# Substitutions in a nanobody against a bacterial pathogenicity locus protein

Target, a bacterial pathogenicity locus protein: MPRAPAALPRDVAAELLRIPGIGRAMAGDLHALGIRRVADLVEADPQVLYERLCRLSGARQDPCVLYTFRCAVYFSRHTAHDPELLKWWNWKDRT

Starting nanobody, numbered sequentially along the chain: QLQLVESGGGLVQAGGSLRLSCTASGSAFAMGWFRQGPGKEREFVAYITSIGGETYYADSVKGRFTISRDNAKNTLYLQMNSLKSEDTAVYYCAAVTTVGNWQFNVWGKGTRVTVSS

Folding the sequences together gives this model.
């Protein structure tokens, strides 16, 4: 049976790919978690997002996913950004 | 592996309505409907995310089709109203089940819908 892949919707991709450290794979993960736009992250808890992703997958995800979610939530909450806080790897020990 | 079983297909007159069902044996990140008409490639119809319940529709079905989900029954629905001959197709239930790879990777066998004039 021929494969019929569905791409992430263009409007969702356009929004979520704006987030530092978020490529198409992680944009898909955020979409699966109910995130459609950057604004949907303003009230999100990155730990809750991470734990939900783990529960849905049935497995613990790489911790860098949590760091990237922390960065994404920071990105969503500010109109001007500290360039160092747009680097997801700087969120290992920050919350 | 997740199993998807469609039902509810049949013969219906143009302007009529039909509801498709898809029973899933487990959880998925998203579930949706695709269709393949005679001599055509498979095309996207609609999907719904498991968390948040966000819905997405192909332009050709917006306003006529409604996707929904009953979590208690683990069942996906497609309510099809104002049916047109162009909606004649085999309708497939599909699911996204993998992290980090947004693709519909699990498929049902399909249910046939025929819309007559």
């Amino acid at each position: 049976m021929p494969r019929a892949p569905a791409a992430l919707p263009r409007d969702v991709a356009a929004e979520l790919l704006r987030i530092p450290g978020i490529g198409r794979a992680m944009a898909g993960d955020l979409h699966a978690l109910g995130i459609r736009r950057v604004a949907d992250l303003v009230e999100a808890d990155p730990q809750v997002l991470y734990e939900r992703l783990c529960r849905l997958s049935g497995a613990r995800q790489d911790p860098c996913v949590l760091y990237t979610f922390r960065c994404a939530v920071y990105f969503s909450r500010h109109t001007a950004h500290d360039p160092e806080l747009l680097k997801w790897w700087n969120w290992k020990d920050r919350t | 592996q997740l199993q998807l079983v469609e039902s509810g297909g049949g013969l219906v007159q143009a302007g009529g309505s039909l509801r498709l069902s898809c029973t899933a044996s487990g959880s998925a990140f998203a579930m949706g409907w695709f269709r393949q008409g005679p001599g055509k490639e498979r095309e996207f119809v609609a999907y719904i995310t498991s968390i948040g319940g966000e819905t997405y529709y192909a332009d050709s079905v917006k306003g006529r089709f409604t996707i929904s989900r009953d979590n208690a029954k683990n069942t996906l629905y497609l309510q099809m109203n104002s049916l047109k001959s162009e909606d004649t197709a085999v309708y497939y239930c599909a699911a996204v089940t993998t992290v980090g790879n947004w693709q519909f990777n699990v498929w049902g066998k399909g249910t046939r819908v025929t819309v007559s004039s």

All structures and binding changes here are computed from predicted interfaces, not measured.

## F104->Y

The predicted verdict on F104->Y in the binder is weaker binding. In the parent, the best design so far, this CDR3 phenylalanine rests on target A6. Tyrosine adds only a hydroxyl, yet the variant cannot be placed confidently. The site may lack room for a polar tip.

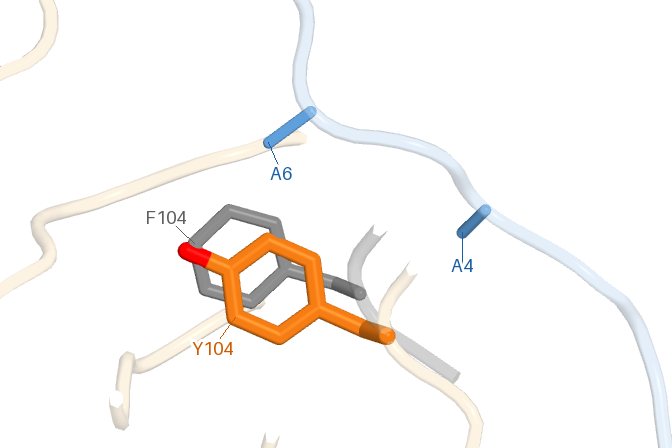
F104->Y near target A4 and A6, with the old side chain gray, the new one orange and target residues blue. Dashes in these pictures mark polar contacts in a single prediction; the description keeps to bonds found in a majority of the models.

## Y47->H

Once Y47->H is made, the binder is predicted to hold the target more loosely. Y47, at the edge of CDR2, lies against target P9 and H31 and hydrogen-bonds to H31. Histidine is shorter and more polar, but no reliable pose shows what it does here. Y47 stays.

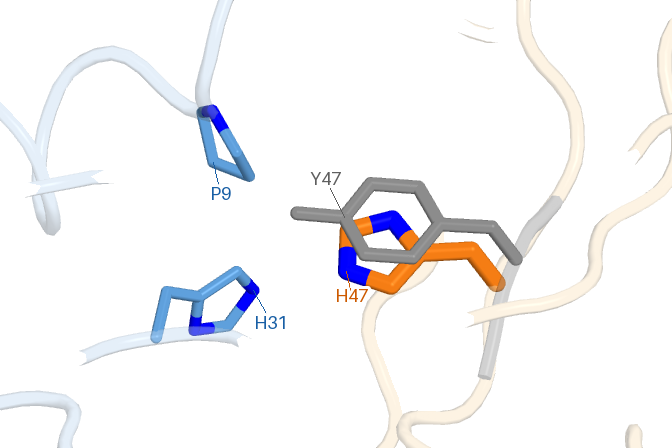
Y47->H beside target P9 and H31.

## W102->N

One would expect the W102->N variant to bind more weakly than the parent. The CDR3 tryptophan spans target L8 and the helical residues G28, H31 and A32. Asparagine leaves the pose uncertain, probably because a small amide cannot cover that surface. W102 stays.

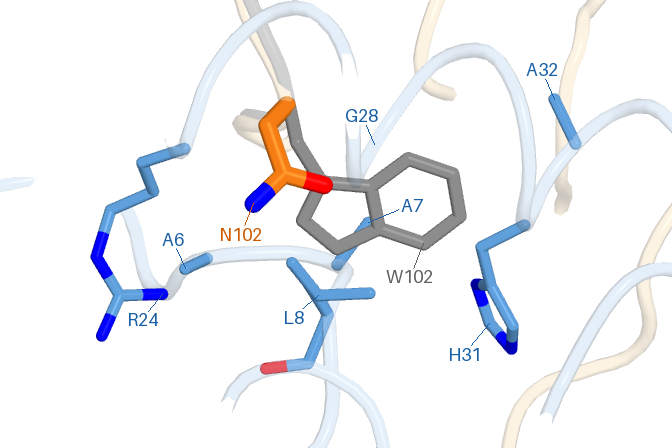
W102->N among target L8, G28, H31 and A32.

## F29->S

Introducing F29->S lowers the binder's predicted affinity. F29, in CDR1, sits on a helical patch formed by target A32, L56 and S57. Serine gives no dependable pose, suggesting that the patch needs more nonpolar surface than it offers. The parent is kept.

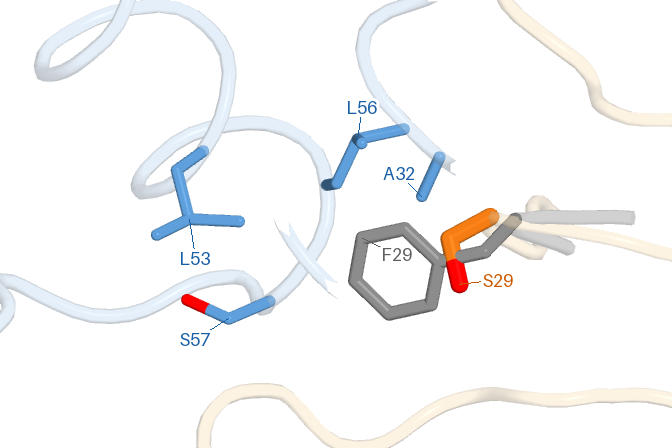
F29->S facing target A32, L53, L56 and S57.

## E54->A

With E54->A in place, the target is modelled as engaged about as well as by the parent. E54, in CDR2, only grazes target G34 and R36. Alanine settles against R36, while binder Y56 loses its hydrogen bond to that arginine. The effects may cancel, and E54 stays.

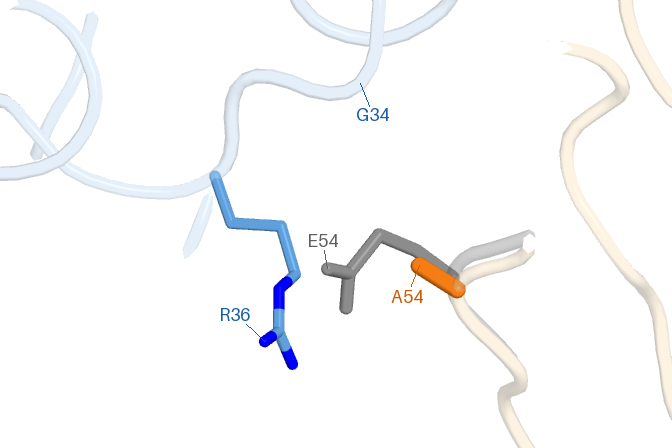
E54->A next to target G34 and R36.

## F29->L

The binder is altered by F29->L, and its predicted grip tightens greatly. Leucine keeps the contacts with target A32, L56 and S57 and adds L53, so a branched chain seems to fit these helices better than a flat ring.

Nearby, binder S27 now meets target L56, T49 meets target A32, and I51 forms a backbone-to-backbone hydrogen bond with A32. These gains apparently outweigh the contacts that binder R42, Y47 and V99 lose with target A4, P9 and S57, respectively. This variant becomes the parent.

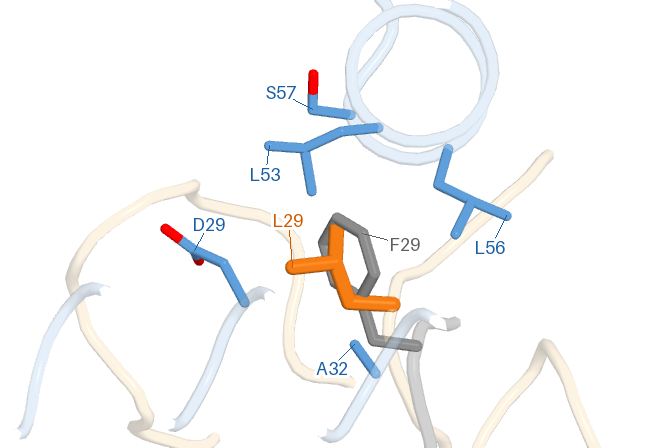
F29->L among target A32, L53, L56 and S57.

## S50->L

For S50->L, the computed verdict is poorer binding. The CDR2 serine lies against target L56, which the larger leucine only brushes. Binder R42 gains contact with target P2, but binder I51 loses its backbone hydrogen bond to target A32. The added bulk may shift the loop, and S50 stays.

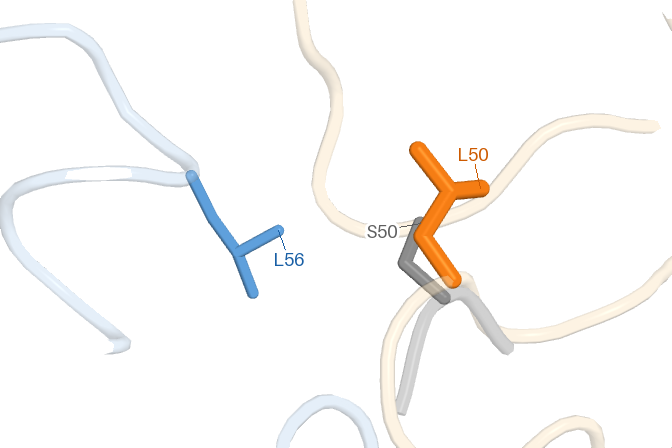
S50->L beside target L56.

## Y56->L

Once Y56->L is made, the binder is predicted to bind far more tightly. In the parent, Y56 at the far end of CDR2 touches target P9 and H31. Leucine touches A7 and P9, and binder W102 gains a hydrogen bond to the A7 backbone. A compact nonpolar side chain may let the target's N-terminal loop settle closer. This substitution is carried forward with F29->L.

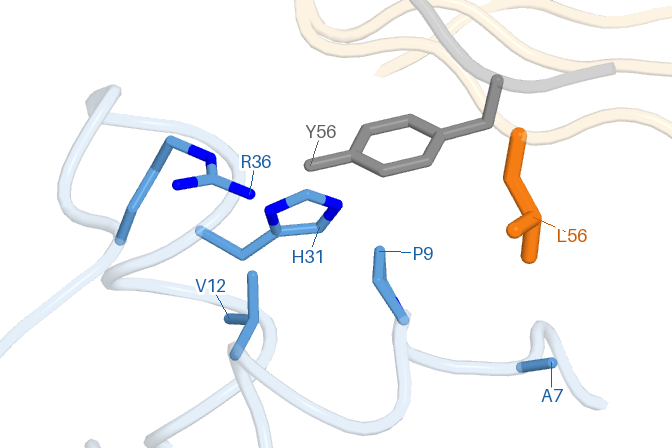
Y56->L with target A7, P9 and H31.

## L29->Y

The L29->Y variant is expected to bind much more weakly than the parent. Leucine contacts target A32, L53, L56 and S57, whereas tyrosine yields no trustworthy pose. Its rigid ring and hydroxyl probably suit this largely nonpolar patch poorly. L29 stays.

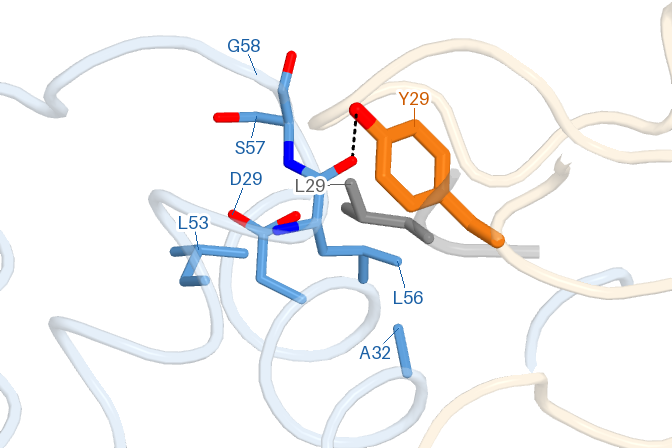
L29->Y facing target A32, L53, L56 and S57.

## L29->W

Introducing L29->W sharply lowers predicted affinity. Leucine's fit against the same helical patch gives way to an uncertain pose. Tryptophan offers ample hydrophobic surface, so size and shape are the likelier problem. The parent is unchanged.

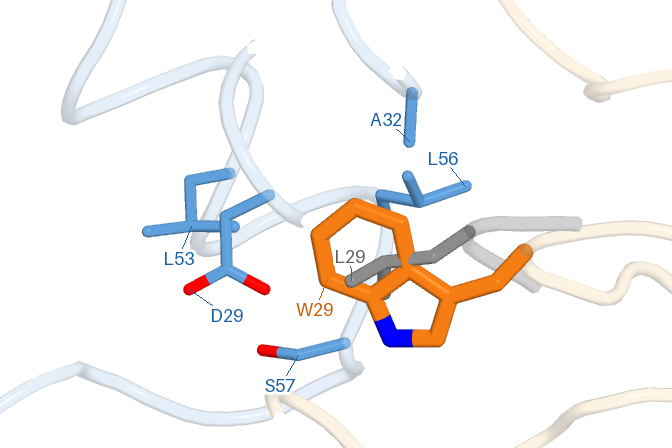
L29->W near target A32, L53, L56 and S57.

## V96->I

With V96->I in place, the modelled binder engages the target better than the parent does. V96, early in CDR3, has no consistent target contact, and isoleucine, one carbon larger, only skims target A6. So faint a contact does not explain the gain. The new parent carries F29->L + Y56->L + V96->I.

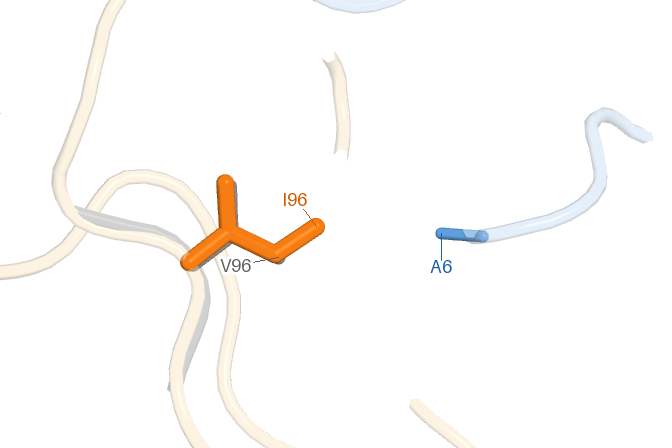
V96->I near target A6.

## E54->Y

The binder is altered by E54->Y, and its predicted grip stays about as it was. In this parent, E54 lies against target H31 and R36 and forms a salt bridge with R36. Tyrosine gives up the charge pair and rests on G34 and R36, while binder T98 gains a hydrogen bond to target R3. The salt bridge appears replaceable, but E54 is kept.

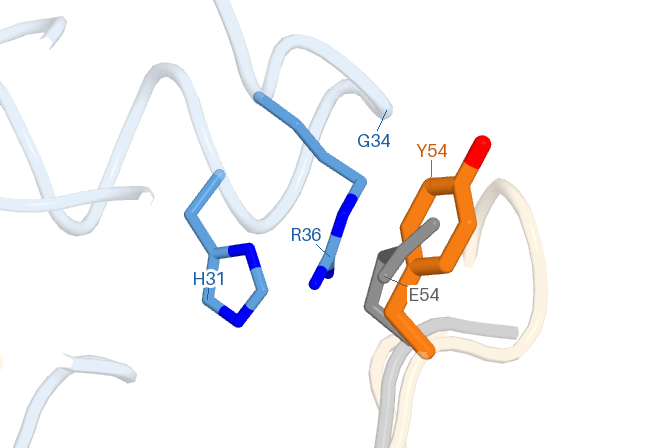
E54->Y with target H31, G34 and R36.

## L29->H

The predicted verdict on L29->H is much weaker binding. Histidine retains target L56 and S57 but loses A32 and L53, and binder S27 no longer touches target L56. A polar ring seems unable to replace leucine against these nonpolar side chains. L29 stays.

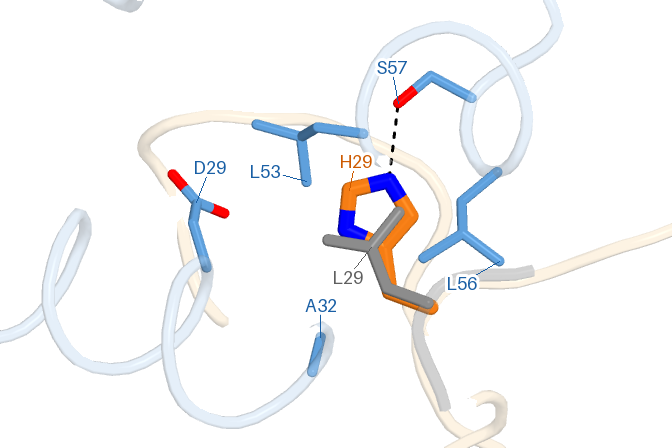
L29->H beside target A32, L53, L56 and S57.

## T98->E

Once T98->E is made, the binder is expected to bind much as before. T98, in CDR3, makes only glancing contact with target R3 and D29, while glutamate forms a salt bridge with R3. The cost of stripping water from the charges may offset their attraction. The parent is kept.

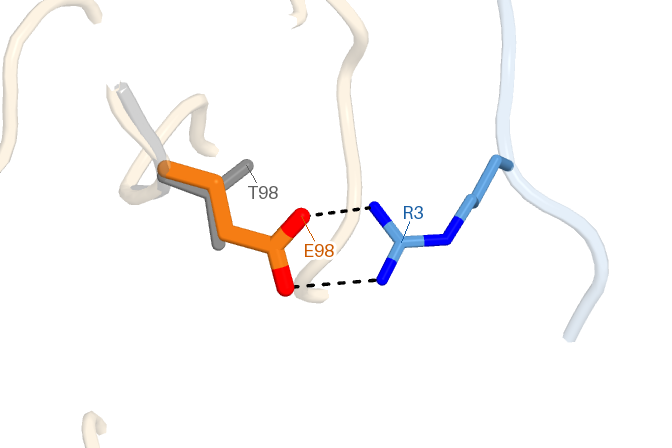
T98->E next to target R3.

## V99->Y

One would expect V99->Y to bind more weakly than the parent. The CDR3 valine touches target L53 and Q61, and tyrosine keeps L53 but exchanges Q61 for V65. That swap does not clearly explain the loss, though the ring may be too bulky. V99 stays.

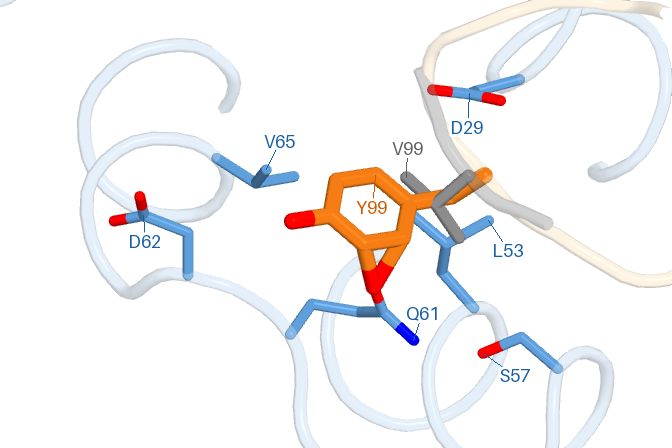
V99->Y among target L53, Q61 and V65.

## Y47->L

Introducing Y47->L leaves predicted affinity about the same. Y47 now lies against target H31 and hydrogen-bonds to both H31 and the A7 backbone, whereas leucine scarcely reaches A7. Binder W102 also loses target L8 and H31 but gains A25, binder L56 picks up target L8, and binder T98 hydrogen-bonds to target R3. This rearrangement may compensate for the lost bonds. Y47 is kept.

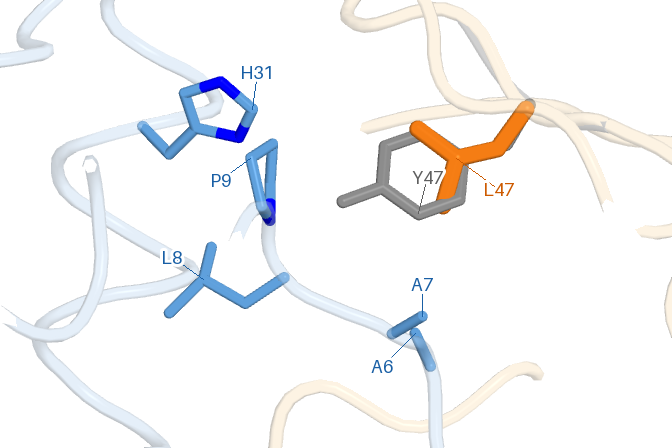
Y47->L with target A7, L8 and H31.

## L56->W

With L56->W in the binder, predicted engagement is worse than the parent's. Both side chains touch target A7 and P9, so the contacts do not explain the difference. Since tyrosine also ranks below leucine here, large rings may crowd the target loop. Leucine stays.

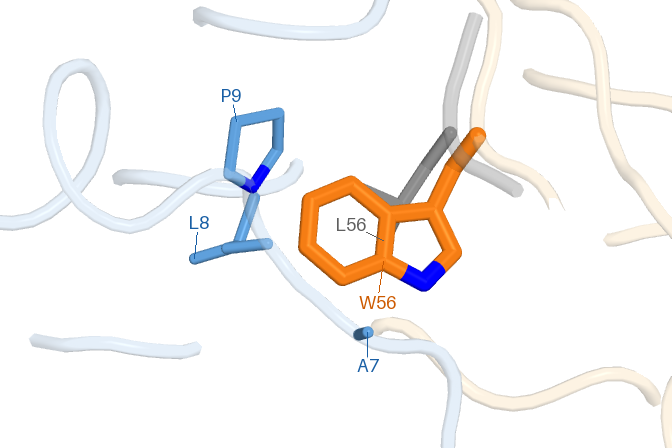
Binder L56->W beside target A7, L8 and P9.

## The design with F29->L + Y56->L + V96->I

The best design overall, predicted to bind far better than the start, is: QLQLVESGGGLVQAGGSLRLSCTASGSALAMGWFRQGPGKEREFVAYITSIGGETLYADSVKGRFTISRDNAKNTLYLQMNSLKSEDTAVYYCAAITTVGNWQFNVWGKGTRVTVSS

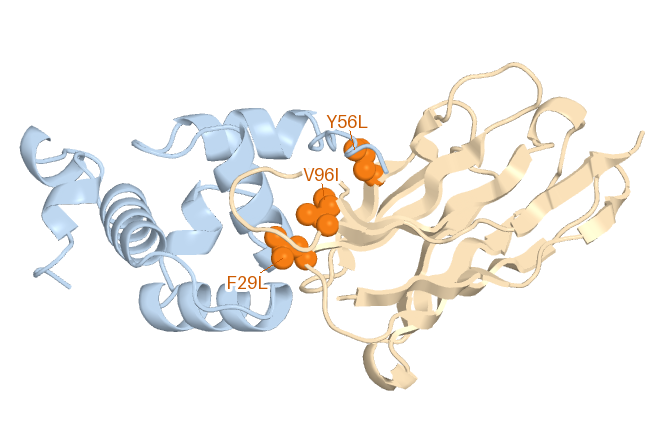
The final complex, with the target pale blue, the binder pale orange and side chains that differ from the start as orange spheres.

## What this target wants from a binder

Against the target's helices, the predictions favor compact aliphatic side chains. Binder position 29 is the clearest case: leucine covers target A32, L53, L56 and S57, and outranks serine, histidine, phenylalanine, tyrosine and tryptophan. Binder I51 and V99 contact the same region, with valine preferred over tyrosine at 99 and serine over leucine at 50.

Along the target's N-terminal loop, they favor leucine over large rings at binder position 56, isoleucine over valine at 96, and phenylalanine over tyrosine at 104. Binder W102 bridges that loop and a helix, and its broad ring is preferred to a small amide.

Polar contacts appear more negotiable. Losing a salt bridge at binder position 54 or adding one at 98 changes little, and position 47 accepts tyrosine or leucine, though histidine fares worse. Overall, the predictions favor keeping W102 and F104, fitting nonpolar side chains closely, and avoiding extra bulk at binder positions 29, 50, 56 and 99.